Nanobody substitutions against a Fusobacteriaceae ABM domain-containing protein

Target sequence: MILIIAKALVKDESLELFKREALELVKNSRGEDGCIEYSVYEDQEKSSVMTFVEKWEDRAAIEKHEGTEFFKEKIGRLISYSENIEITLNSEVL

Starting nanobody: QVQLVETGGGSVQAGDSLTLSCAASERKPKKYFAGWYRQVPGKEREPVAALFDSFNMTNYADSVEGRFTISRDNAKNTMYLRMSSLKPEDTAVYYCAAFLSKDDGITYFYWGQGTQVTVSS

Backbone model:
Amino acid sequence: MILIIAKALVKDESLELFKREALELVKNSRGEDGCIEYSVYEDQEKSSVMTFVEKWEDRAAIEKHEGTEFFKEKIGRLISYSENIEITLNSEVL
Amino acid sequence: QVQLVETGGGSVQAGDSLTLSCAASERKPKKYFAGWYRQVPGKEREPVAALFDSFNMTNYADSVEGRFTISRDNAKNTMYLRMSSLKPEDTAVYYCAAFLSKDDGITYFYWGQGTQVTVSS
């Protein structure tokens, strides 16, 4: 199992659009094979900071997700709304 | 200290070709995303071309498909945008962007400084 944490600093003027697009990405991703969890959170103190929390069965599921036309279109727009993005990939400790 | 540096912008005539370069300093690209964006004054930055992962999976904006080609030279840590059949509406500041790894185990997204492309009729 792989946990992805992606944190985006969203441009203030784009926050509304970012949230709309992010929720569509979440909804679509939750229906994909190998997706265990996909959610987006707003920081409680700084609303321009948005965090994606994703859990995937394996790397192959992530690669299939990233190869979809839906993902490619959504990620392109989400990036354009962002000042910066930070990502970590994490293994489960058993 | 991590930088993405665009070069190759300039003024050309409609129908001409131009190649932009984006060099990354000191770090290995991550597989998530590298790409080109453009911005016309008073408008949002828009995606132009994207390259996902070392497998060269690509995506293009409808307005540039068939005319622009994104590519990468991993040995030089350099990404390219070959622009052919340029039109006046391609006039913009072009930015490269990429995810790059740091030694702290975090992958960061960076913007370049931008390079102007001007296409005259």
């Amino acid at each position: 199992m792989i946990l992805i944490i992606a944190k985006a600093l969203v441009k203030d003027e784009s926050l509304e659009l970012f949230k709309r697009e992010a929720l569509e990405l979440v909804k679509n991703s939750r229906g994909e094979d190998g997706c265990i969890e996909y959610s987006v959170y707003e920081d409680q103190e700084k609303s321009s900071v948005m965090t994606f929390v994703e859990k995937w069965e394996d790397r192959a599921a992530i690669e299939k997700h990233e190869g979809t036309e839906f993902f490619k279109e959504k990620i392109g727009r989400l990036i354009s709304y962002s000042e910066n993005i930070e990502i970590t990939l994490n293994s489960e400790v058993l | 200290q991590v930088q993405l540096v665009e070069t190759g912008g300039g003024s050309v005539q409609a129908g001409d070709s131009l190649t932009l370069s984006c060099a990354a300093s000191e770090r290995k690209p991550k597989k998530y995303f590298a790409g080109w964006y453009r911005q016309v004054p008073g408008k949002e930055r828009e995606p132009v071309a994207a390259l996902f992962d070392s497998f060269n999976m690509t995506n293009y904006a409808d307005s540039v498909e068939g005319r622009f080609t994104i590519s990468r030279d991993n040995a030089k840590n350099t990404m390219y945008l070959r622009m052919s059949s340029l039109k006046p509406e391609d006039t913009a500041v072009y930015y490269c962007a990429a995810f790059l790894s740091k030694d702290d185990g975090i992958t960061y997204f960076y913007w370049g400084q931008g390079t102007q492309v001007t296409v005259s009729s």

The site on this ABM domain-containing protein combines a helical stretch, including Lys72, Ile75 and Ile79, with a strand running from Glu83 to Leu89. The nanobody's CDR3 pairs with that strand through backbone hydrogen bonds, while CDR1, CDR2 and framework side chains cover the helical part. Numbering is sequential along each chain and follows no antibody scheme.

All structures and binding outcomes here are computed predictions, not measurements. Each candidate makes substitutions in the incumbent, the best nanobody so far, and is compared with it.

F99L changes a CDR3 phenylalanine that rests against target Ile85 and Ile87. Due to F99L, the predicted interaction is undermined. No reliable bound arrangement emerges, possibly because leucine covers less of this hydrophobic patch.

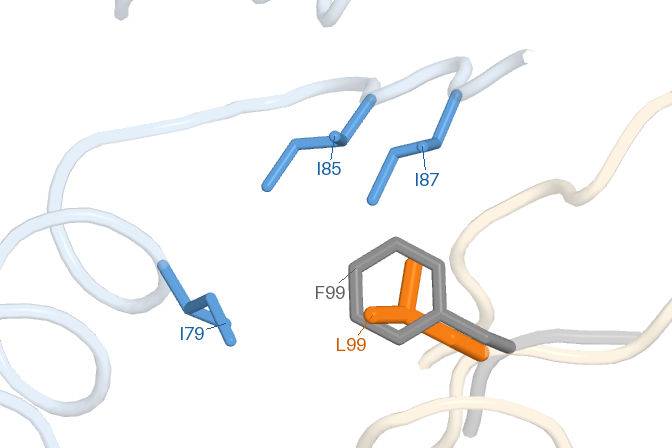
F99L beside target Ile79, Ile85 and Ile87, with the old side chain gray, the new one orange and target residues blue. Here and below, any dashes link polar atoms that lie close in one sampled model; only those that persist from model to model count as bonds in the text.

F99W/Y108R changes the same phenylalanine and a CDR3 tyrosine that lies against target Glu86. The model suggests that the pair leaves affinity lower than before. Arginine could in principle pair with the glutamate, but the complex is too uncertain to show this.

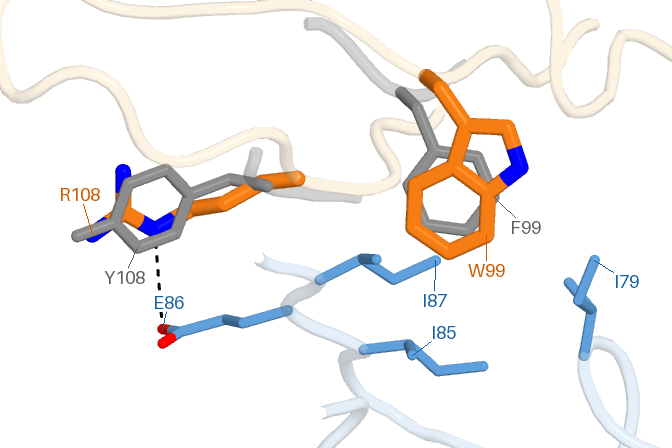
F99W/Y108R with target Ile79, Ile85, Glu86 and Ile87.

F99I puts a branched aliphatic side chain where the ring meets target Ile85 and Ile87. Benchmarked against the incumbent, the variant ranks lower for predicted binding. Its placement is uncertain, but the result suggests that hydrophobicity alone is insufficient here.

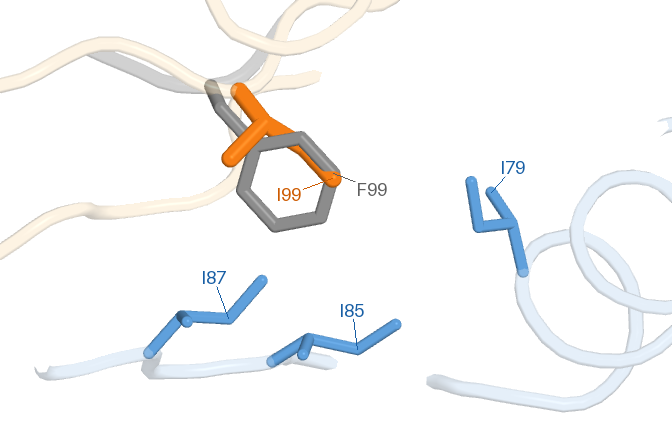
F99I with target Ile79, Ile85 and Ile87.

T107I alters a CDR3 threonine that touches target Ile87 and shares a backbone hydrogen bond with it. In the prediction, T107I seems to help binding, and this candidate becomes the incumbent. Both contacts remain. Isoleucine keeps threonine's strand-friendly beta branching, and its larger, nonpolar side chain probably suits target Ile87 better.

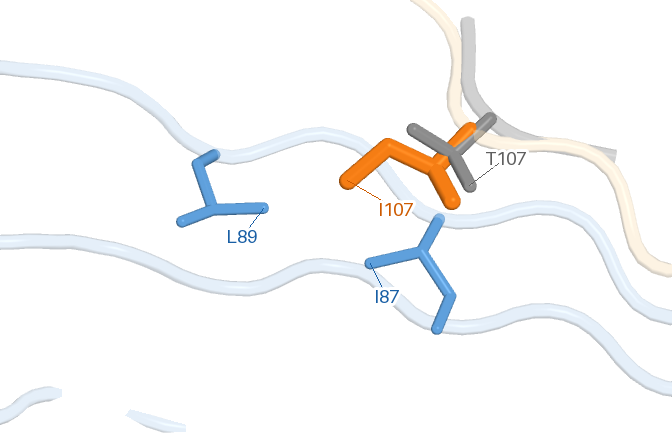
T107I with target Ile87 and Leu89.

F99E/G105S replaces the ring on target Ile85 and Ile87, along with a CDR3 glycine that only grazes target Ile87 and Thr88. Once the pair is introduced, the modelled interaction weakens sharply. No dependable complex results, and the cost of burying a charge among isoleucines is one plausible cause.

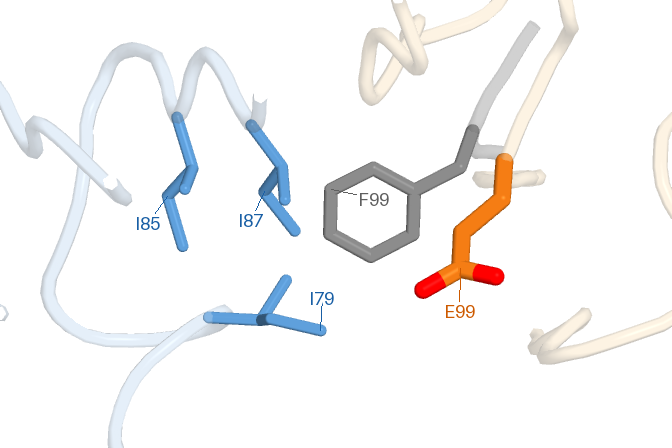
F99E with target Ile79, Ile85 and Ile87.

F52W/G105K enlarges a CDR2 ring that sits against target Lys72 and Ile75, and puts lysine in place of the binder's lightly touching Gly105. The pair greatly weakens predicted binding. The new contacts cannot be read with confidence; tryptophan may crowd the helix, or the loop may need its glycine.

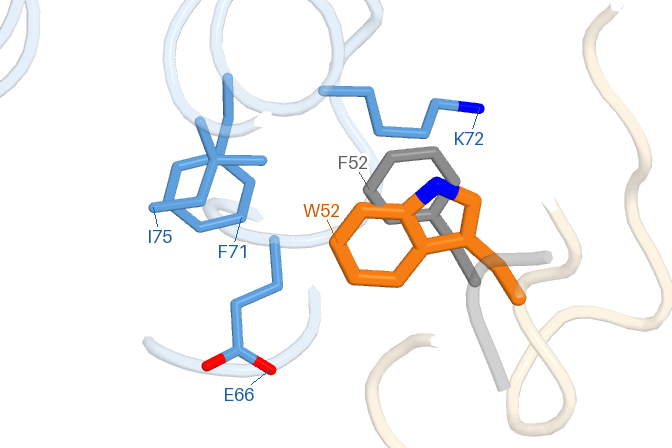
F52W with target Glu66, Phe71, Lys72 and Ile75.

F99M/G105Y trades the ring on target Ile85 and Ile87 for a flexible chain, and adds a ring at the glycine near target Thr88. Due to these substitutions, the computed interaction is severely undermined. The binder finds no convincing placement, and either change could be responsible.

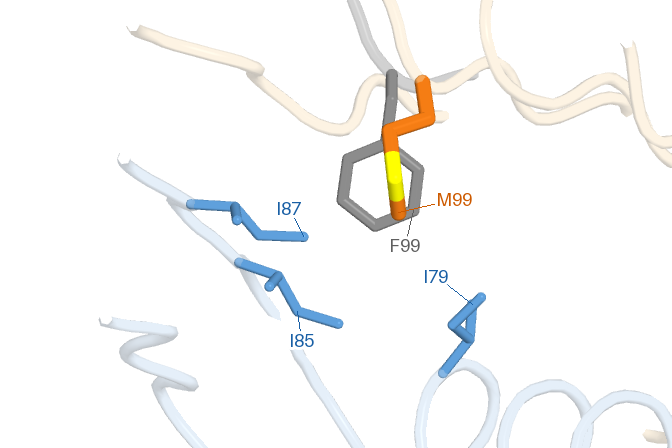
F99M with target Ile79, Ile85 and Ile87.

F99L/I106V revisits leucine at the hydrophobic patch and shortens CDR3 Ile106, which contacts target Glu86 in the incumbent. The model suggests that this leaves affinity lower than before. Binder Leu99 touches target Ile87 but loses Ile85, binder Val106 shifts to target Thr88, and binder Asn59 picks up target Lys72. The lost contact supports the idea that leucine underfills the patch.

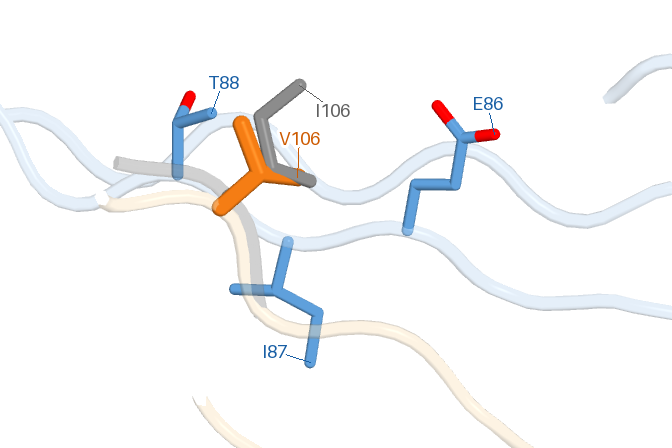
I106V with target Glu86, Ile87 and Thr88.

F99Y/G105W adds a hydroxyl to the ring on target Ile85 and Ile87, and a bulky side chain where glycine skims the target strand. Against the incumbent, the variant ranks far lower for predicted binding. With no trustworthy structure, a buried hydroxyl and a distorted loop both remain possible explanations.

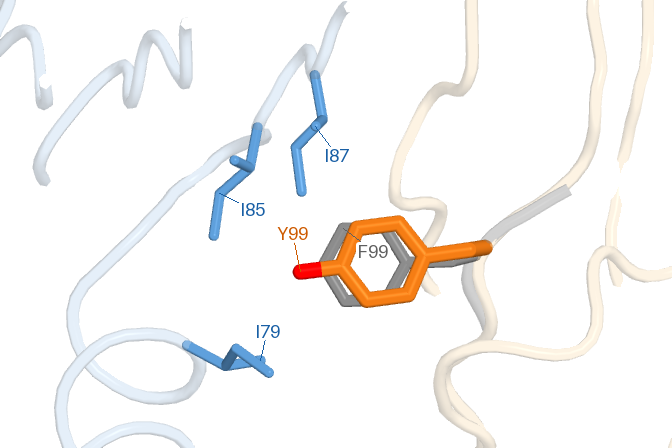
F99Y with target Ile79, Ile85 and Ile87.

I107G/Y108R changes the neighbors that contact target Ile87 and Glu86, respectively. As modelled, the pair seems to hurt binding badly. The binding mode is unresolved, but glycine removes a packing side chain and probably loosens the paired strand.

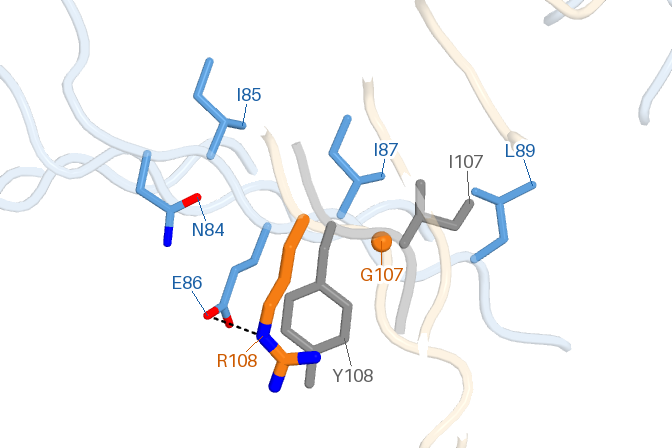
I107G/Y108R with target Asn84, Ile85, Glu86, Ile87 and Leu89.

I107V trims one carbon from the side chain lying on target Ile87. Once it is introduced, the predicted interaction weakens. Valine keeps both the packing contact and the backbone hydrogen bond, so the contacts alone do not explain the drop. Isoleucine may simply fill the space more fully.

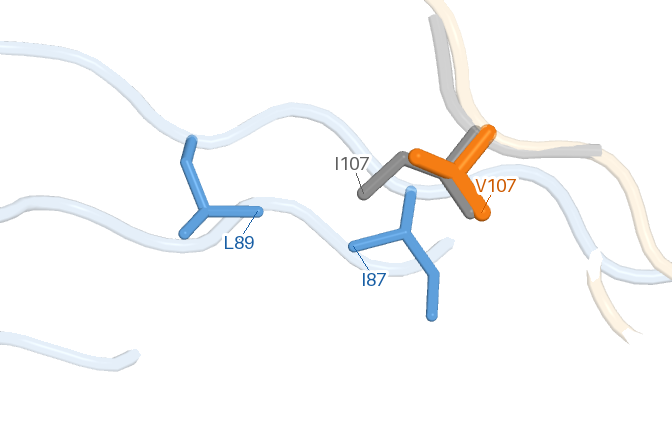
I107V with target Ile87 and Leu89.

F99K puts a positive charge in place of the ring on target Ile85 and Ile87. It greatly weakens predicted binding, and no credible complex is found. Since this substitution comes alone, it is the clearest sign that the nonpolar patch tolerates charge poorly.

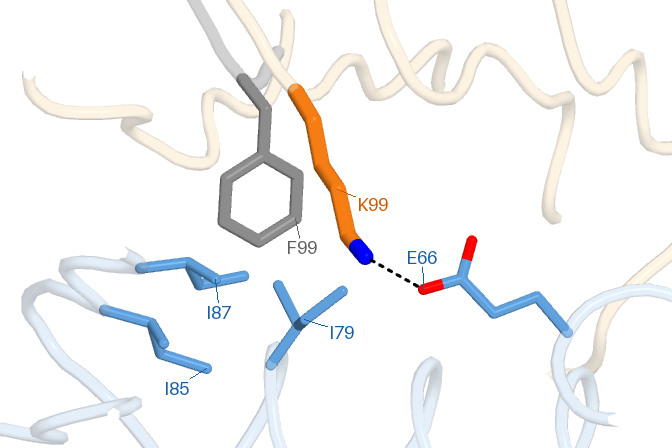
F99K with target Glu66, Ile79, Ile85 and Ile87.

F33Y/F109Y adds hydroxyls to CDR1 Phe33 and CDR3 Phe109. Both touch target Ile79, and the latter also lies against target Ile85 and bonds to its backbone. Due to the pair, the modelled interaction is undermined. Binder Tyr33 gains target Ile75, and binder Phe52 gains target Phe71. Binder Tyr109 keeps the backbone bond but loses its packing with target Ile85, which may outweigh those gains.

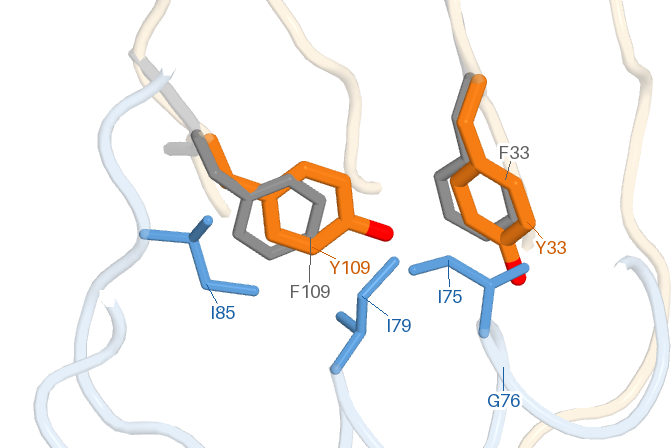
F33Y/F109Y with target Ile75, Gly76, Ile79 and Ile85.

I106V/Y108I shrinks two CDR3 side chains that contact target Glu86. The model suggests that affinity ends up lower than before. Binder Ile108 still meets that glutamate, while Val106 only brushes the strand, so reduced coverage is a likely reason.

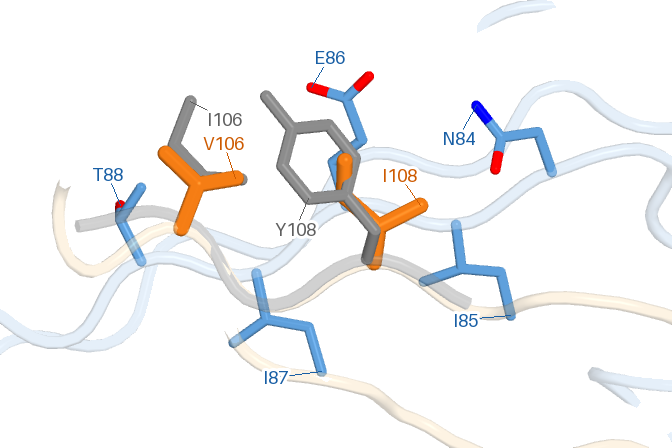
I106V/Y108I with the target strand from Asn84 to Thr88.

G105Q/I107M replaces the glycine near target Thr88 and the isoleucine paired with target Ile87. Benchmarked against the incumbent, the variant ranks far lower for computed binding. Its geometry is uncertain; losing either glycine's backbone freedom or isoleucine's branching could unsettle CDR3.

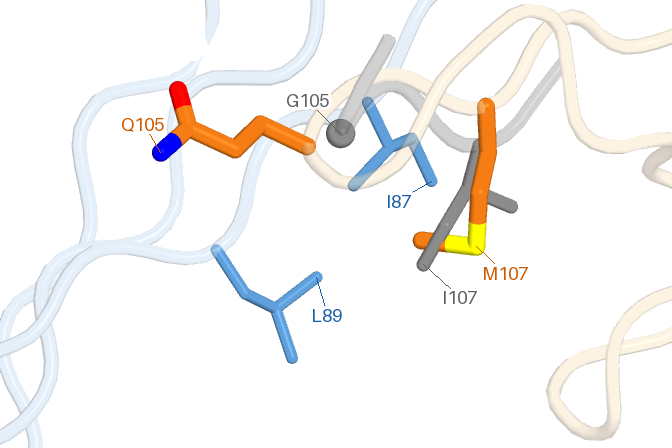
G105Q/I107M with target Ile87 and Leu89.

F99Y/F109T changes two rings that between them cover target Ile79, Ile85 and Ile87. In the prediction, the pair seems to hurt binding severely. No clear docking emerges, plausibly because both substitutions bring polar groups to a hydrophobic surface.

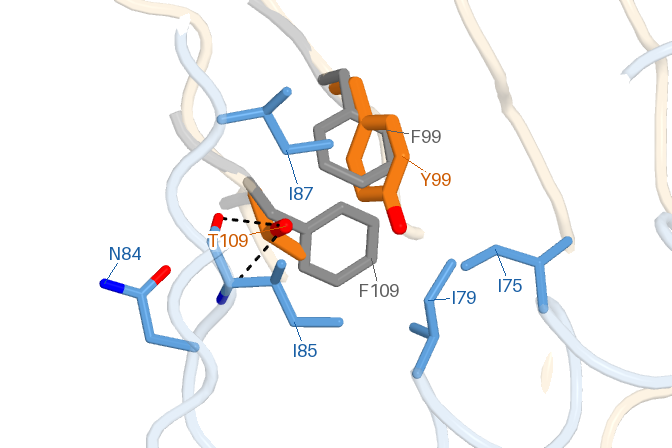
F99Y/F109T with target Ile75, Ile79, Asn84, Ile85 and Ile87.

M57L/F109L replaces a CDR2 methionine in glancing contact with target Gly67, Glu69 and Lys72, and the ring on target Ile79 and Ile85. Once the pair is introduced, the predicted interaction strengthens greatly, and both substitutions join T107I in the incumbent. Binder Leu109 keeps the ring's contacts and the backbone bond, while Leu57 stays peripheral. In the framework, Glu44 regains a salt bridge to target Lys11 seen in the starting design. Framework Arg45 bonds to the backbone of target Ser82, though it also nears the like charge of target Lys11. A smaller residue at 109 may let the framework settle closer, but neither substitution is tested alone.

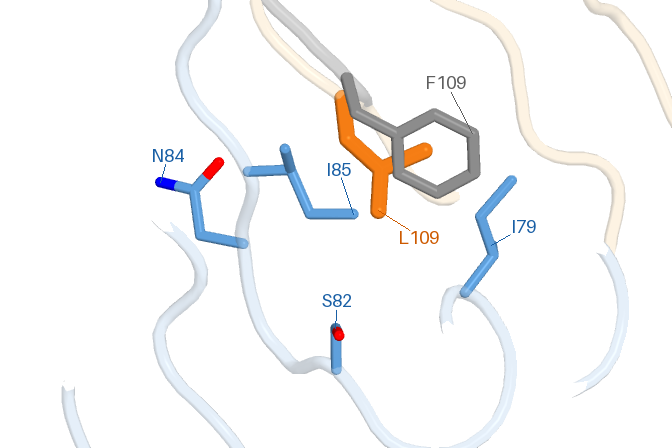
F109L with target Ile79, Ser82, Asn84 and Ile85.

F55L/L100I changes a CDR2 residue and a CDR3 residue, neither in consistent contact with the target. The pair strengthens predicted binding and is carried forward. Binder Leu55 now lies against target Glu63 and Glu66, while binder Ile100 still lacks a stable contact. Framework Arg45 gains a hydrogen bond to the backbone of target Ser80. Framework Tyr37 loses its bond to the backbone of target Gly76, and the salt bridge to target Lys11 is lost too. The new CDR2 packing may account for the gain, though an indirect effect through CDR3 is also possible.

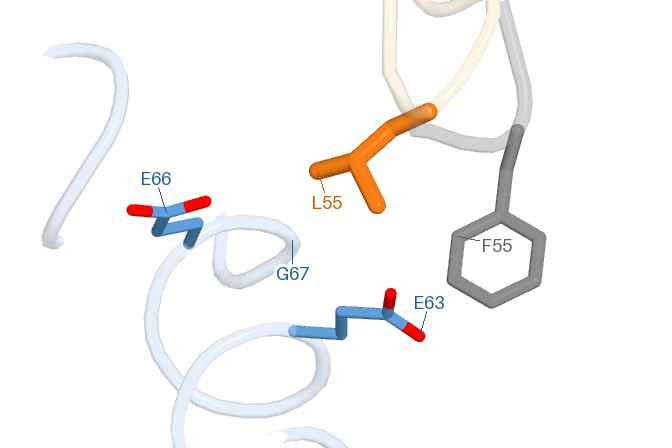
F55L with target Glu63, Glu66 and Gly67.

F33Y/N56G changes the CDR1 ring on target Ile79 and a CDR2 asparagine with no lasting target contact. With these substitutions, the predicted interaction is essentially undisturbed, and the incumbent stays. Binder Tyr33 keeps the ring's contact, and Gly56 adds none. This apparent tolerance hints that F109Y is the costly half of F33Y/F109Y.

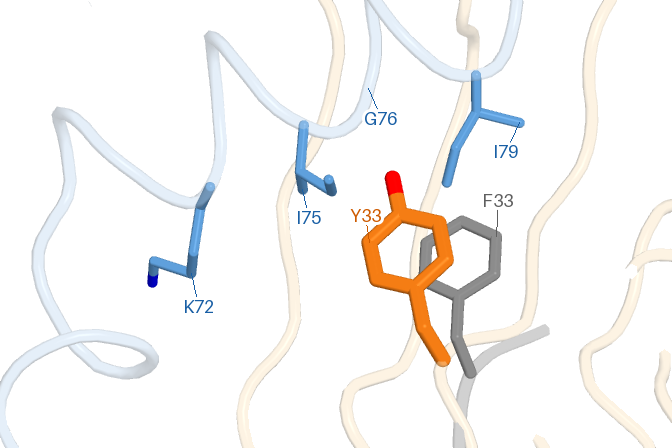
F33Y with target Lys72, Ile75, Gly76 and Ile79.

The best design overall carries F55L/M57L/L100I/T107I/F109L. It ranks far above the starting nanobody for predicted binding, and its interface is modelled with confidence.

Final nanobody: QVQLVETGGGSVQAGDSLTLSCAASERKPKKYFAGWYRQVPGKEREPVAALFDSLNLTNYADSVEGRFTISRDNAKNTMYLRMSSLKPEDTAVYYCAAFISKDDGIIYLYWGQGTQVTVSS

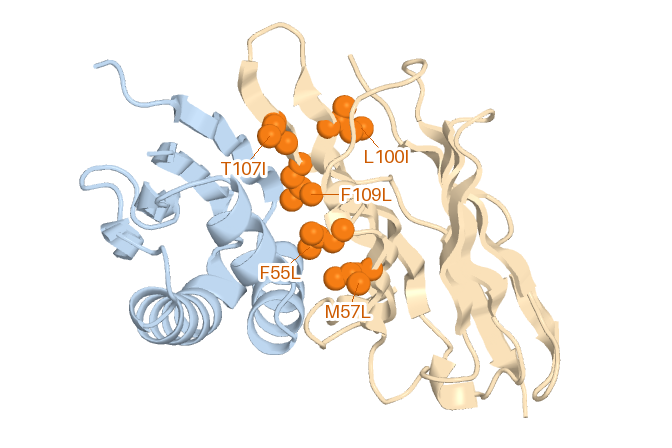
The final complex, with the target pale blue, the binder pale orange and side chains that differ from the start as orange spheres.

The predictions favor a binder that pairs its backbone with target Ile85 and Ile87 and covers these residues and target Ile79 with closely fitting nonpolar side chains. In CDR3, that means phenylalanine at 99, isoleucine rather than threonine or valine at 107, and leucine at 109, tested together with Leu57. Binder Ile106 and Tyr108 cover target Glu86, and shrinking both is disfavored. Around this core, binder Phe33, Tyr37 and Trp111 meet target Ile79, with tyrosine apparently acceptable at 33. Binder Phe52 covers target Lys72 and Ile75, and binder Leu55, introduced with Ile100, extends the interface to target Glu63 and Glu66.

The predictions disfavor every tested replacement of binder Phe99, with charge especially costly, as well as the candidates carrying a hydroxyl at 109. They also favor keeping binder Gly105: every candidate that replaces it fares far worse, although each carries a second substitution.